Scientist: The target is a cupin type-2 domain-containing protein from the Terrabacteria group.

Target sequence: MILNSEAIKPFDFDGLSIRDFTATLNTSSSLAHIRVLPHTSHRRAWSKESDKYYYVISGQLQFVLDAVEYTLKAGDVCIVSQGHKFSYANTTETPVDLLLIHTPKFNIDAEIFDE

Starting minibinder: QSLFEEAESKLEKIEKEAKEAASQSAIIKGHLLKLKLKRSELKKVAEELGKGPSEEEAEELKKALKKLIAEIDRLQAELDAEIAEQEAASSESQ

Here is the predicted structure of the unmutated complex.
């Protein structure tokens, strides 16, 4: 199966632009692209069920994992294991592009957000 | 209190509608994520109401409920438009 990125309409979540390639598919894992605009952030969250793999396609991202801050650049990966709390922010003046994988597949009922 | 019941009823309705439509659209699944945040906001209001708030605190909760209802109404309109767009596209592509 081939998915054309131009055929997948992104949606807005908290100022993040998310293109979810597997949203309507019965796959074992989820794959999405996220664009993080300058001065946009993801609130603190964690998953009851899934490991999350964040690959930085381009740009620089401040990533907090288990209360420890990291600076990620293009080519870097953050693995948020099930149950571990994370947040991130783009503190730069250029967009950040991320690839996000969940395994097992993203389940909204298992996603917990702070606040 | 009647504002809380209104918010709860509207949120329950839109959640059901979005869940029923979500299997066919990534955009509608995105709505479910936004609604999850609204459910969390409403749950916080319920917790604060249960604490026996002061008159000033109760007024702030009322303002929060009015804002939440307005946001749910906006999301309902967006969901309705997206469902209609998906149904039209499905008919034409057939």

Colleague: Nothing here is measured in a lab; structures and outcomes alike are computed.

Scientist: Would the Lys29Arg/Lys36Arg/Lys44Ser binder be predicted to outcompete the starting design?

Colleague: No, it would plausibly lose badly, so the start remains the parent. These lysines on the binder's second helix hydrogen-bond to the target's backbone: Lys29 at Ala23, Lys36 at Ile108 and Glu111, and Lys44 at Glu115. Bulkier arginine or short serine may disrupt those bonds, but the variant has no reliable pose to examine.

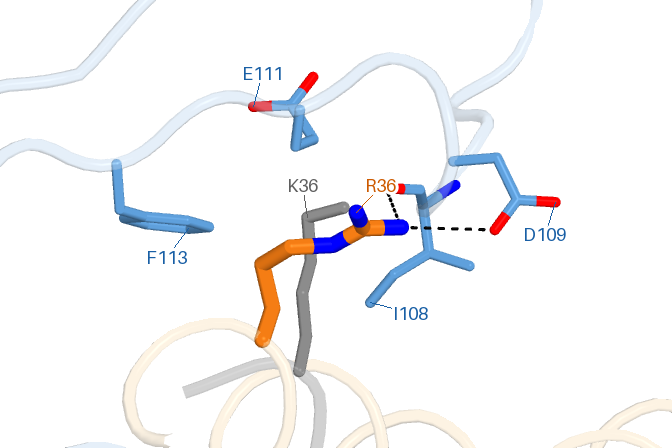
Lys36Arg near target Ile108, Glu111 and Phe113, with the old side chain gray, the new one orange and target residues blue. These views use one predicted model apiece and draw its polar contacts as dashes; a bond that most other predictions lack is treated as absent in the text.

Scientist: Estimate what Lys29Phe does to binding.

Colleague: It likely improves it, and becomes the parent. The ring gives up the hydrogen bond but still rests against target Ala23 and adds Phe106. Aromatic packing seems to outweigh even the loss of salt bridges from binder Glu82 and Glu85 to target Lys9.

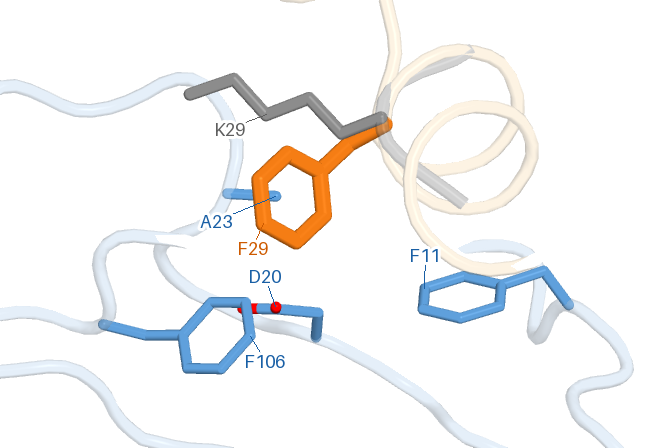
Lys29Phe near target Phe11, Ala23 and Phe106.

Scientist: Is predicted binding worse or better with Ile27Glu/Leu32Met/Leu33Val?

Colleague: Worse, so the parent stays. Binder Glu27 gains a salt bridge to target Lys9 but loses isoleucine's contact with Phe11. Met32 engages target Ile108 more closely, and Val33 keeps leucine's hydrophobic partners. Binder Lys36 also loses its bond to target Ile108, so no single cause stands out.

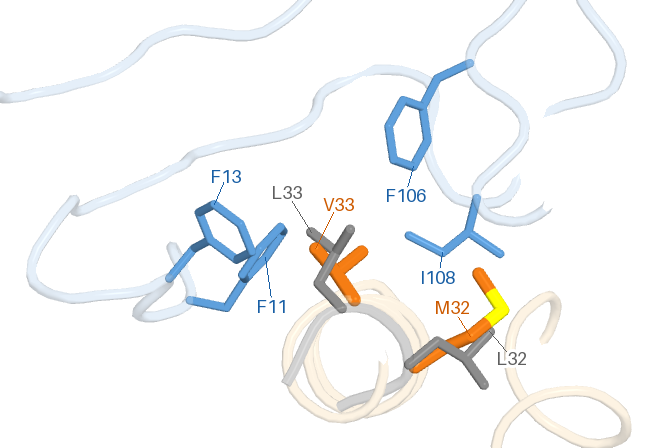
Leu33Val and Leu32Met near target Phe11, Phe13, Phe106 and Ile108.

Scientist: Briefly, what is the expected effect of Gly30Thr?

Colleague: Much weaker binding is expected, with no dependable pose, and it is dropped. Binder Gly30, in the second helix, just grazes target Phe11. There may be no room for a branched side chain.

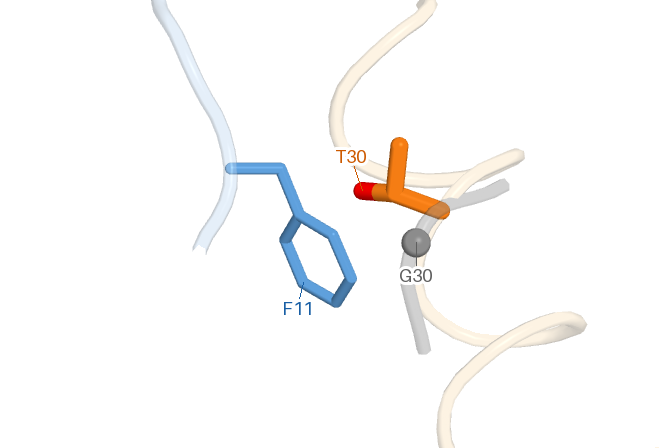
Gly30Thr beside target Phe11.

Scientist: Would Ala26Asn/His31Ile/Leu37Ala be expected to beat the parent?

Colleague: Yes, plausibly, and all three carry forward. Binder Asn26 adds a hydrogen bond to the backbone of target Asp20, while position 31 stays clear of the target. Ala37 loses leucine's contact with target Arg43 but keeps Phe13 and Phe113. Binder Phe29 now reaches target Phe11, and binder Ser40 bonds to target Asp114. The helix may sit better, though the credit can't be divided.

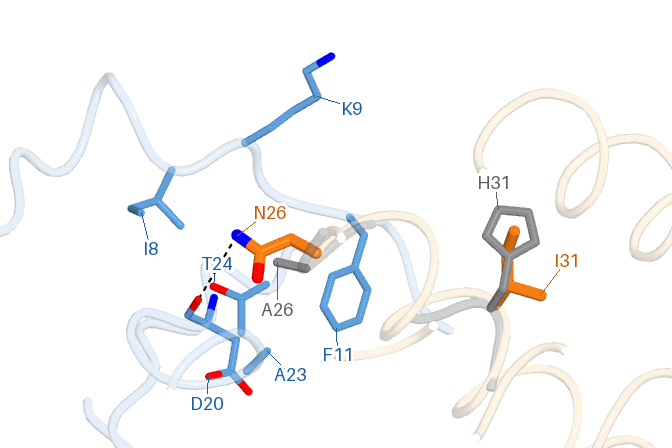
Ala26Asn and His31Ile, with target Lys9, Phe11, Asp20 and Ala23.

Scientist: Does Leu32Gln/Leu33His/Lys36Tyr likely improve, impair or maintain binding?

Colleague: It likely impairs it severely, and the parent stands. Binder Leu32 covers target Ile108, Leu33 nestles among Phe11, Phe13 and Phe113, and Lys36 bonds to the target's backbone. No credible pose emerges, perhaps because polar groups replace greasy ones while the lysine's amine disappears.

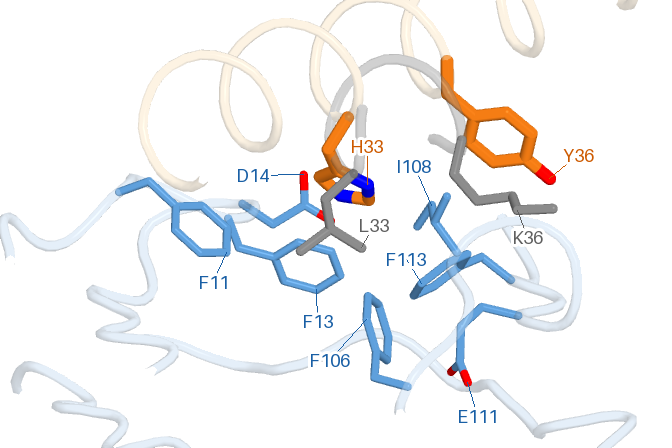
Leu33His and Lys36Tyr near target Phe11, Phe13, Ile108 and Phe113.

Scientist: Is modelled binding worse or better with Asn26His/Phe29Lys/Lys44Phe?

Colleague: Far worse, so none is kept. The binder gives up Asn26, which bonds to target Asp20, and the ring lying against target Phe11, Ala23 and Phe106. Binder Lys44 only brushes target Asp114. I suspect the lost ring, but the new pose is too uncertain to tell.

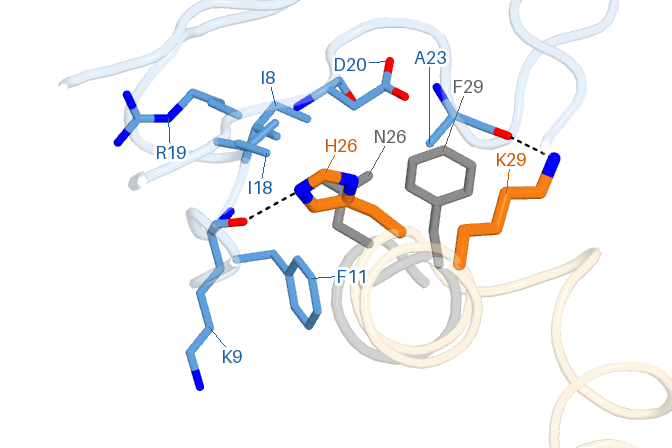
Asn26His and Phe29Lys near target Phe11, Asp20 and Ala23.

Scientist: What should I expect from Glu47Lys?

Colleague: Essentially no change in predicted binding, so the parent stays. Neither side chain makes lasting contact with the target from this spot on the second helix, which probably explains why reversing the charge is tolerated.

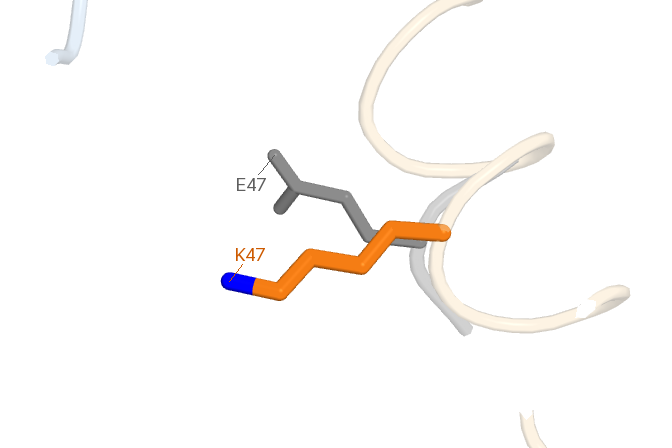
Glu47Lys, with no target residue close enough to draw.

Scientist: Would Leu33Tyr be predicted to outcompete the parent?

Colleague: No, it would plausibly lose, and leucine stays. Tyrosine keeps target Phe11, Phe13 and Phe113 and adds Phe106, so the contacts don't explain the loss. Its bulk or hydroxyl may suit this oily patch poorly.

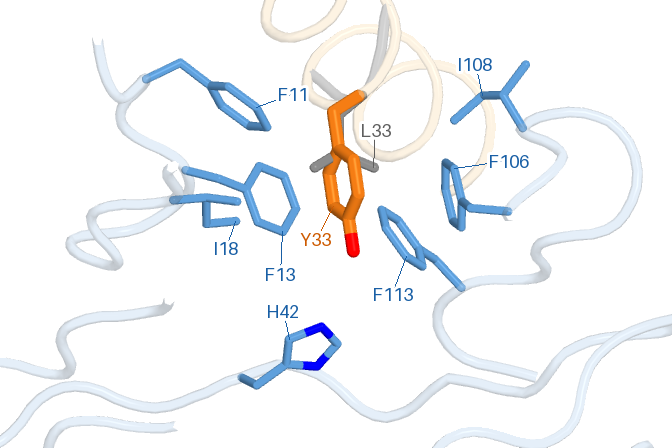
Leu33Tyr among target Phe11, Phe13, Phe106 and Phe113.

Scientist: Estimate the effect of Lys19Val.

Colleague: It likely impairs binding and is set aside. From the binder's first helix, Lys19 forms a salt bridge with target Asp109, which short, uncharged valine cannot. A new bridge from binder Glu41 to target Arg43 apparently doesn't compensate.

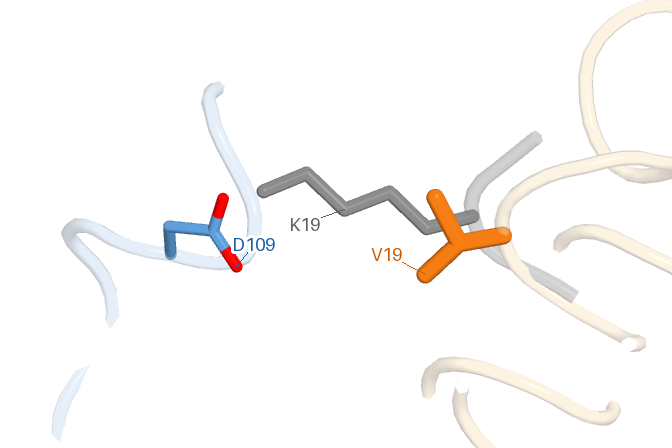
Lys19Val near target Asp109.

Scientist: Is predicted binding worse or better with Lys43Met?

Colleague: Worse, so lysine stays. Binder Lys43, on the second helix, pairs with target Glu115. Methionine is similarly long but neutral and loses contact, suggesting that the charge matters. Binder Ser40 also loses its bond to target Asp114.

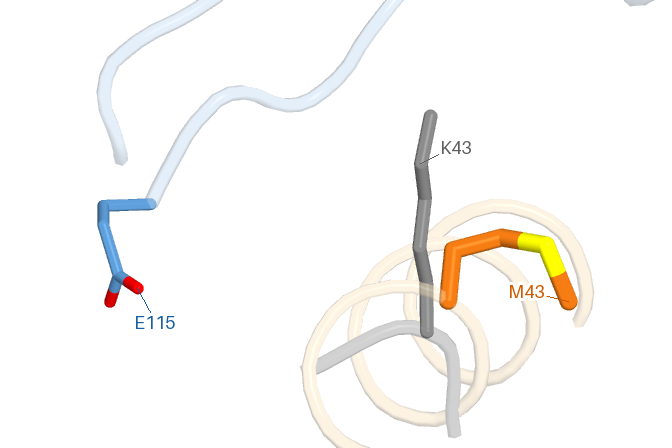
Lys43Met near target Glu115.

Scientist: In short, what is expected of Gln24Tyr/Gly30Ala/Lys44Ala?

Colleague: Sharply diminished binding is expected, with no trustworthy pose, and the parent remains. The original binder residues only skim target Thr24, Phe11 and Asp114, respectively. Crowding at position 30 would fit the threonine result, but this round doesn't isolate it.

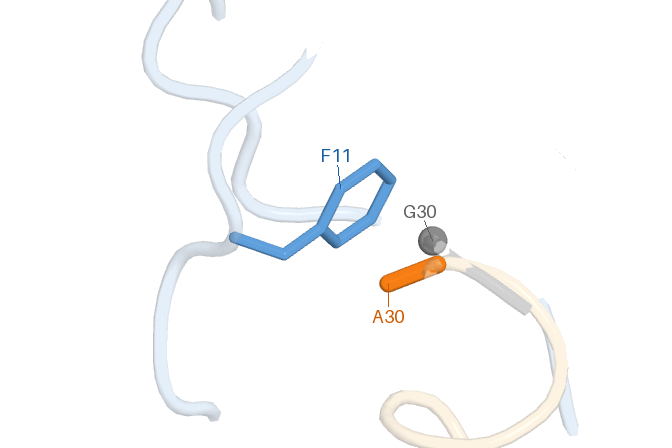
Gly30Ala beside target Phe11.

Scientist: Would Ile14Ala/Arg39Gly/Gln86Val be expected to beat the parent?

Colleague: Yes, plausibly, and it becomes the new parent. These positions, one on each binder helix, have no steady target contact before or after, so any benefit is presumably indirect. Binder Lys34 gains a hydrogen bond to the backbone of target Asp12, and binder Ser40 settles against target Phe113 and Asp114.

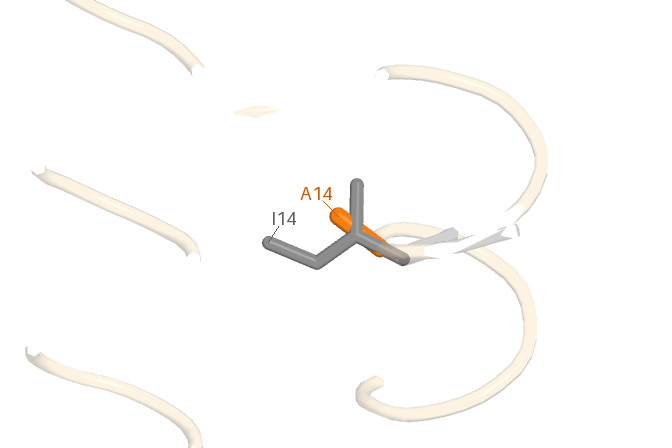
Ile14Ala, with no target residue close enough to draw.

Scientist: Does Phe29Lys alone likely improve, impair or maintain binding?

Colleague: It likely impairs it greatly, so phenylalanine stays. Lysine still touches target Ala23 and Phe106 and gains a salt bridge to Asp20, but loses Phe11. Binder Lys36 also loses its bond to target Ile108. An ion pair seems a poor trade for a ring among aromatic neighbours.

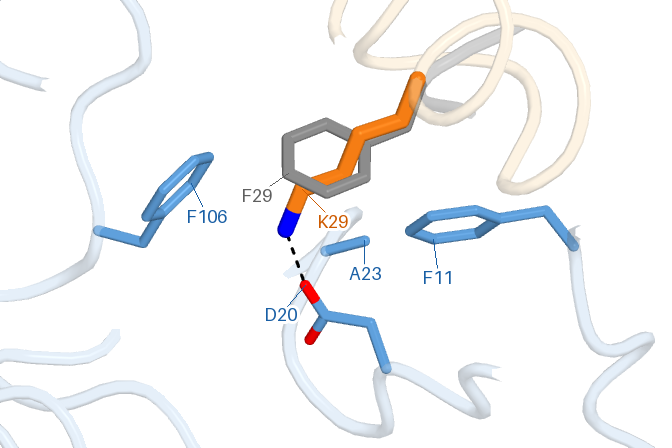
Phe29Lys near target Phe11, Asp20, Ala23 and Phe106.

Scientist: Is modelled binding worse or better with Asn26Thr?

Colleague: Neither, and the parent is kept. In this parent, binder Asn26 only lightly touches the target, including Asp20. Threonine bonds to the backbone of target Lys9, while binder Lys36 loses its bond to target Glu111, so the changes may cancel.

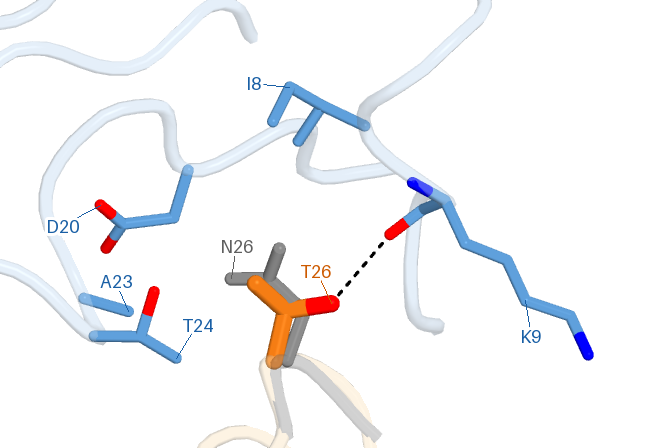
Asn26Thr near target Lys9, Asp20 and Ala23.

Scientist: What is the expected effect of Phe29Ile/Ser40Ala/Glu41Asp?

Colleague: Binding is expected to weaken, so the parent holds. Binder Ile29 keeps target Ala23 but loses Phe11 and Phe106. Ala40 lacks serine's hydroxyl, and the hydrogen bonds to target Phe113 and Asp114 go. Asp41 still pairs with target Arg43 but sits near the like-charged Asp114. Any of these could contribute.

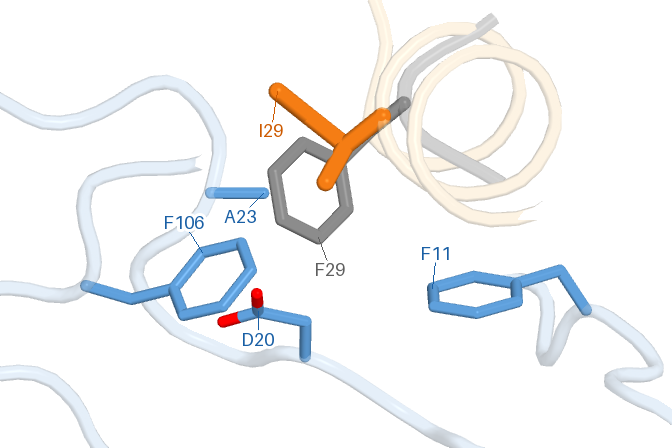
Phe29Ile near target Phe11, Ala23 and Phe106.

Scientist: Would Ser23Ala/Gln24Asp/Glu41Asp be predicted to outcompete the parent?

Colleague: Plausibly not; they look evenly matched, and the parent stays. Binder positions 23 and 24, on the first helix, only graze the target either way. Asp41 again pairs with target Arg43 close to Asp114, whose charge binder Lys44 may offset through a new salt bridge. That hints that the previous round's loss came from position 29 or 40.

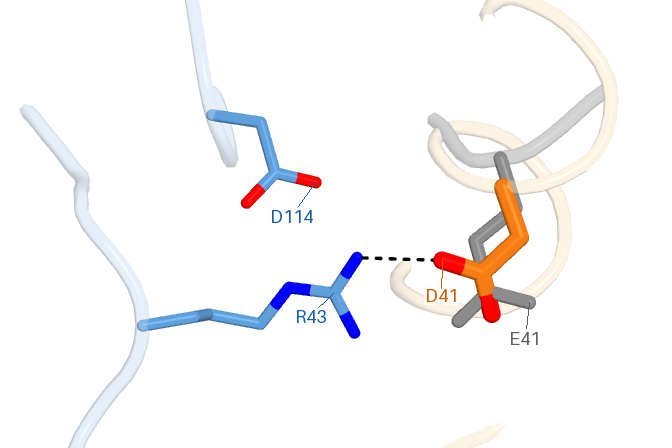
Glu41Asp near target Arg43 and Asp114.

Scientist: Which design is best overall?

Colleague: The one carrying Ile14Ala/Ala26Asn/Lys29Phe/His31Ile/Leu37Ala/Arg39Gly/Gln86Val. It has a confidently modelled interface and is predicted to bind far better than the start.

Its sequence: QSLFEEAESKLEKAEKEAKEAASQSNIIFGILLKLKAKGSELKKVAEELGKGPSEEEAEELKKALKKLIAEIDRLQAELDAEIAEVEAASSESQ

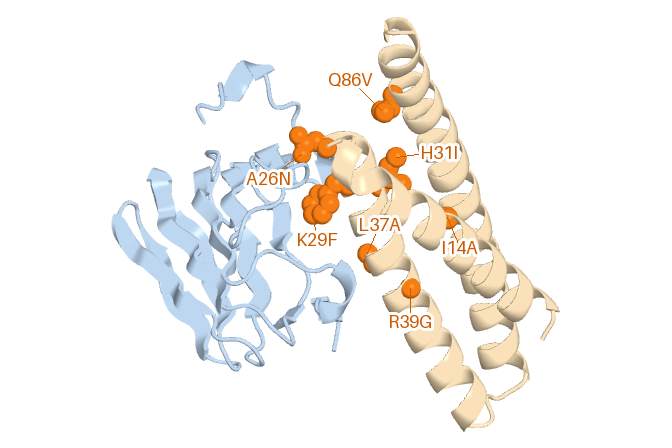
The final complex, with the target pale blue, the binder pale orange and side chains that differ from the start as orange spheres.

Scientist: What does this target want from a binder?

Colleague: The predictions favor a helix laying hydrophobic side chains across the target's Phe11, Phe13, Phe106, Ile108 and Phe113. On the binder, that means phenylalanine at 29, leucine at 32 and 33, and glycine at 30, with alanine sufficient at 37.

Around that core, they favor binder Lys19 and Lys43 pairing with target Asp109 and Glu115, and an acidic residue at 41 facing target Arg43. Binder Lys34, Lys36 and Ser40 supply hydrogen bonds to the target's backbone, though none is tested alone. Binder positions 26 and 47 tolerate some change.

They disfavor lysine at binder position 29, threonine and possibly any side chain at 30, tyrosine at 33, and removing the positive charge at 19 or 43.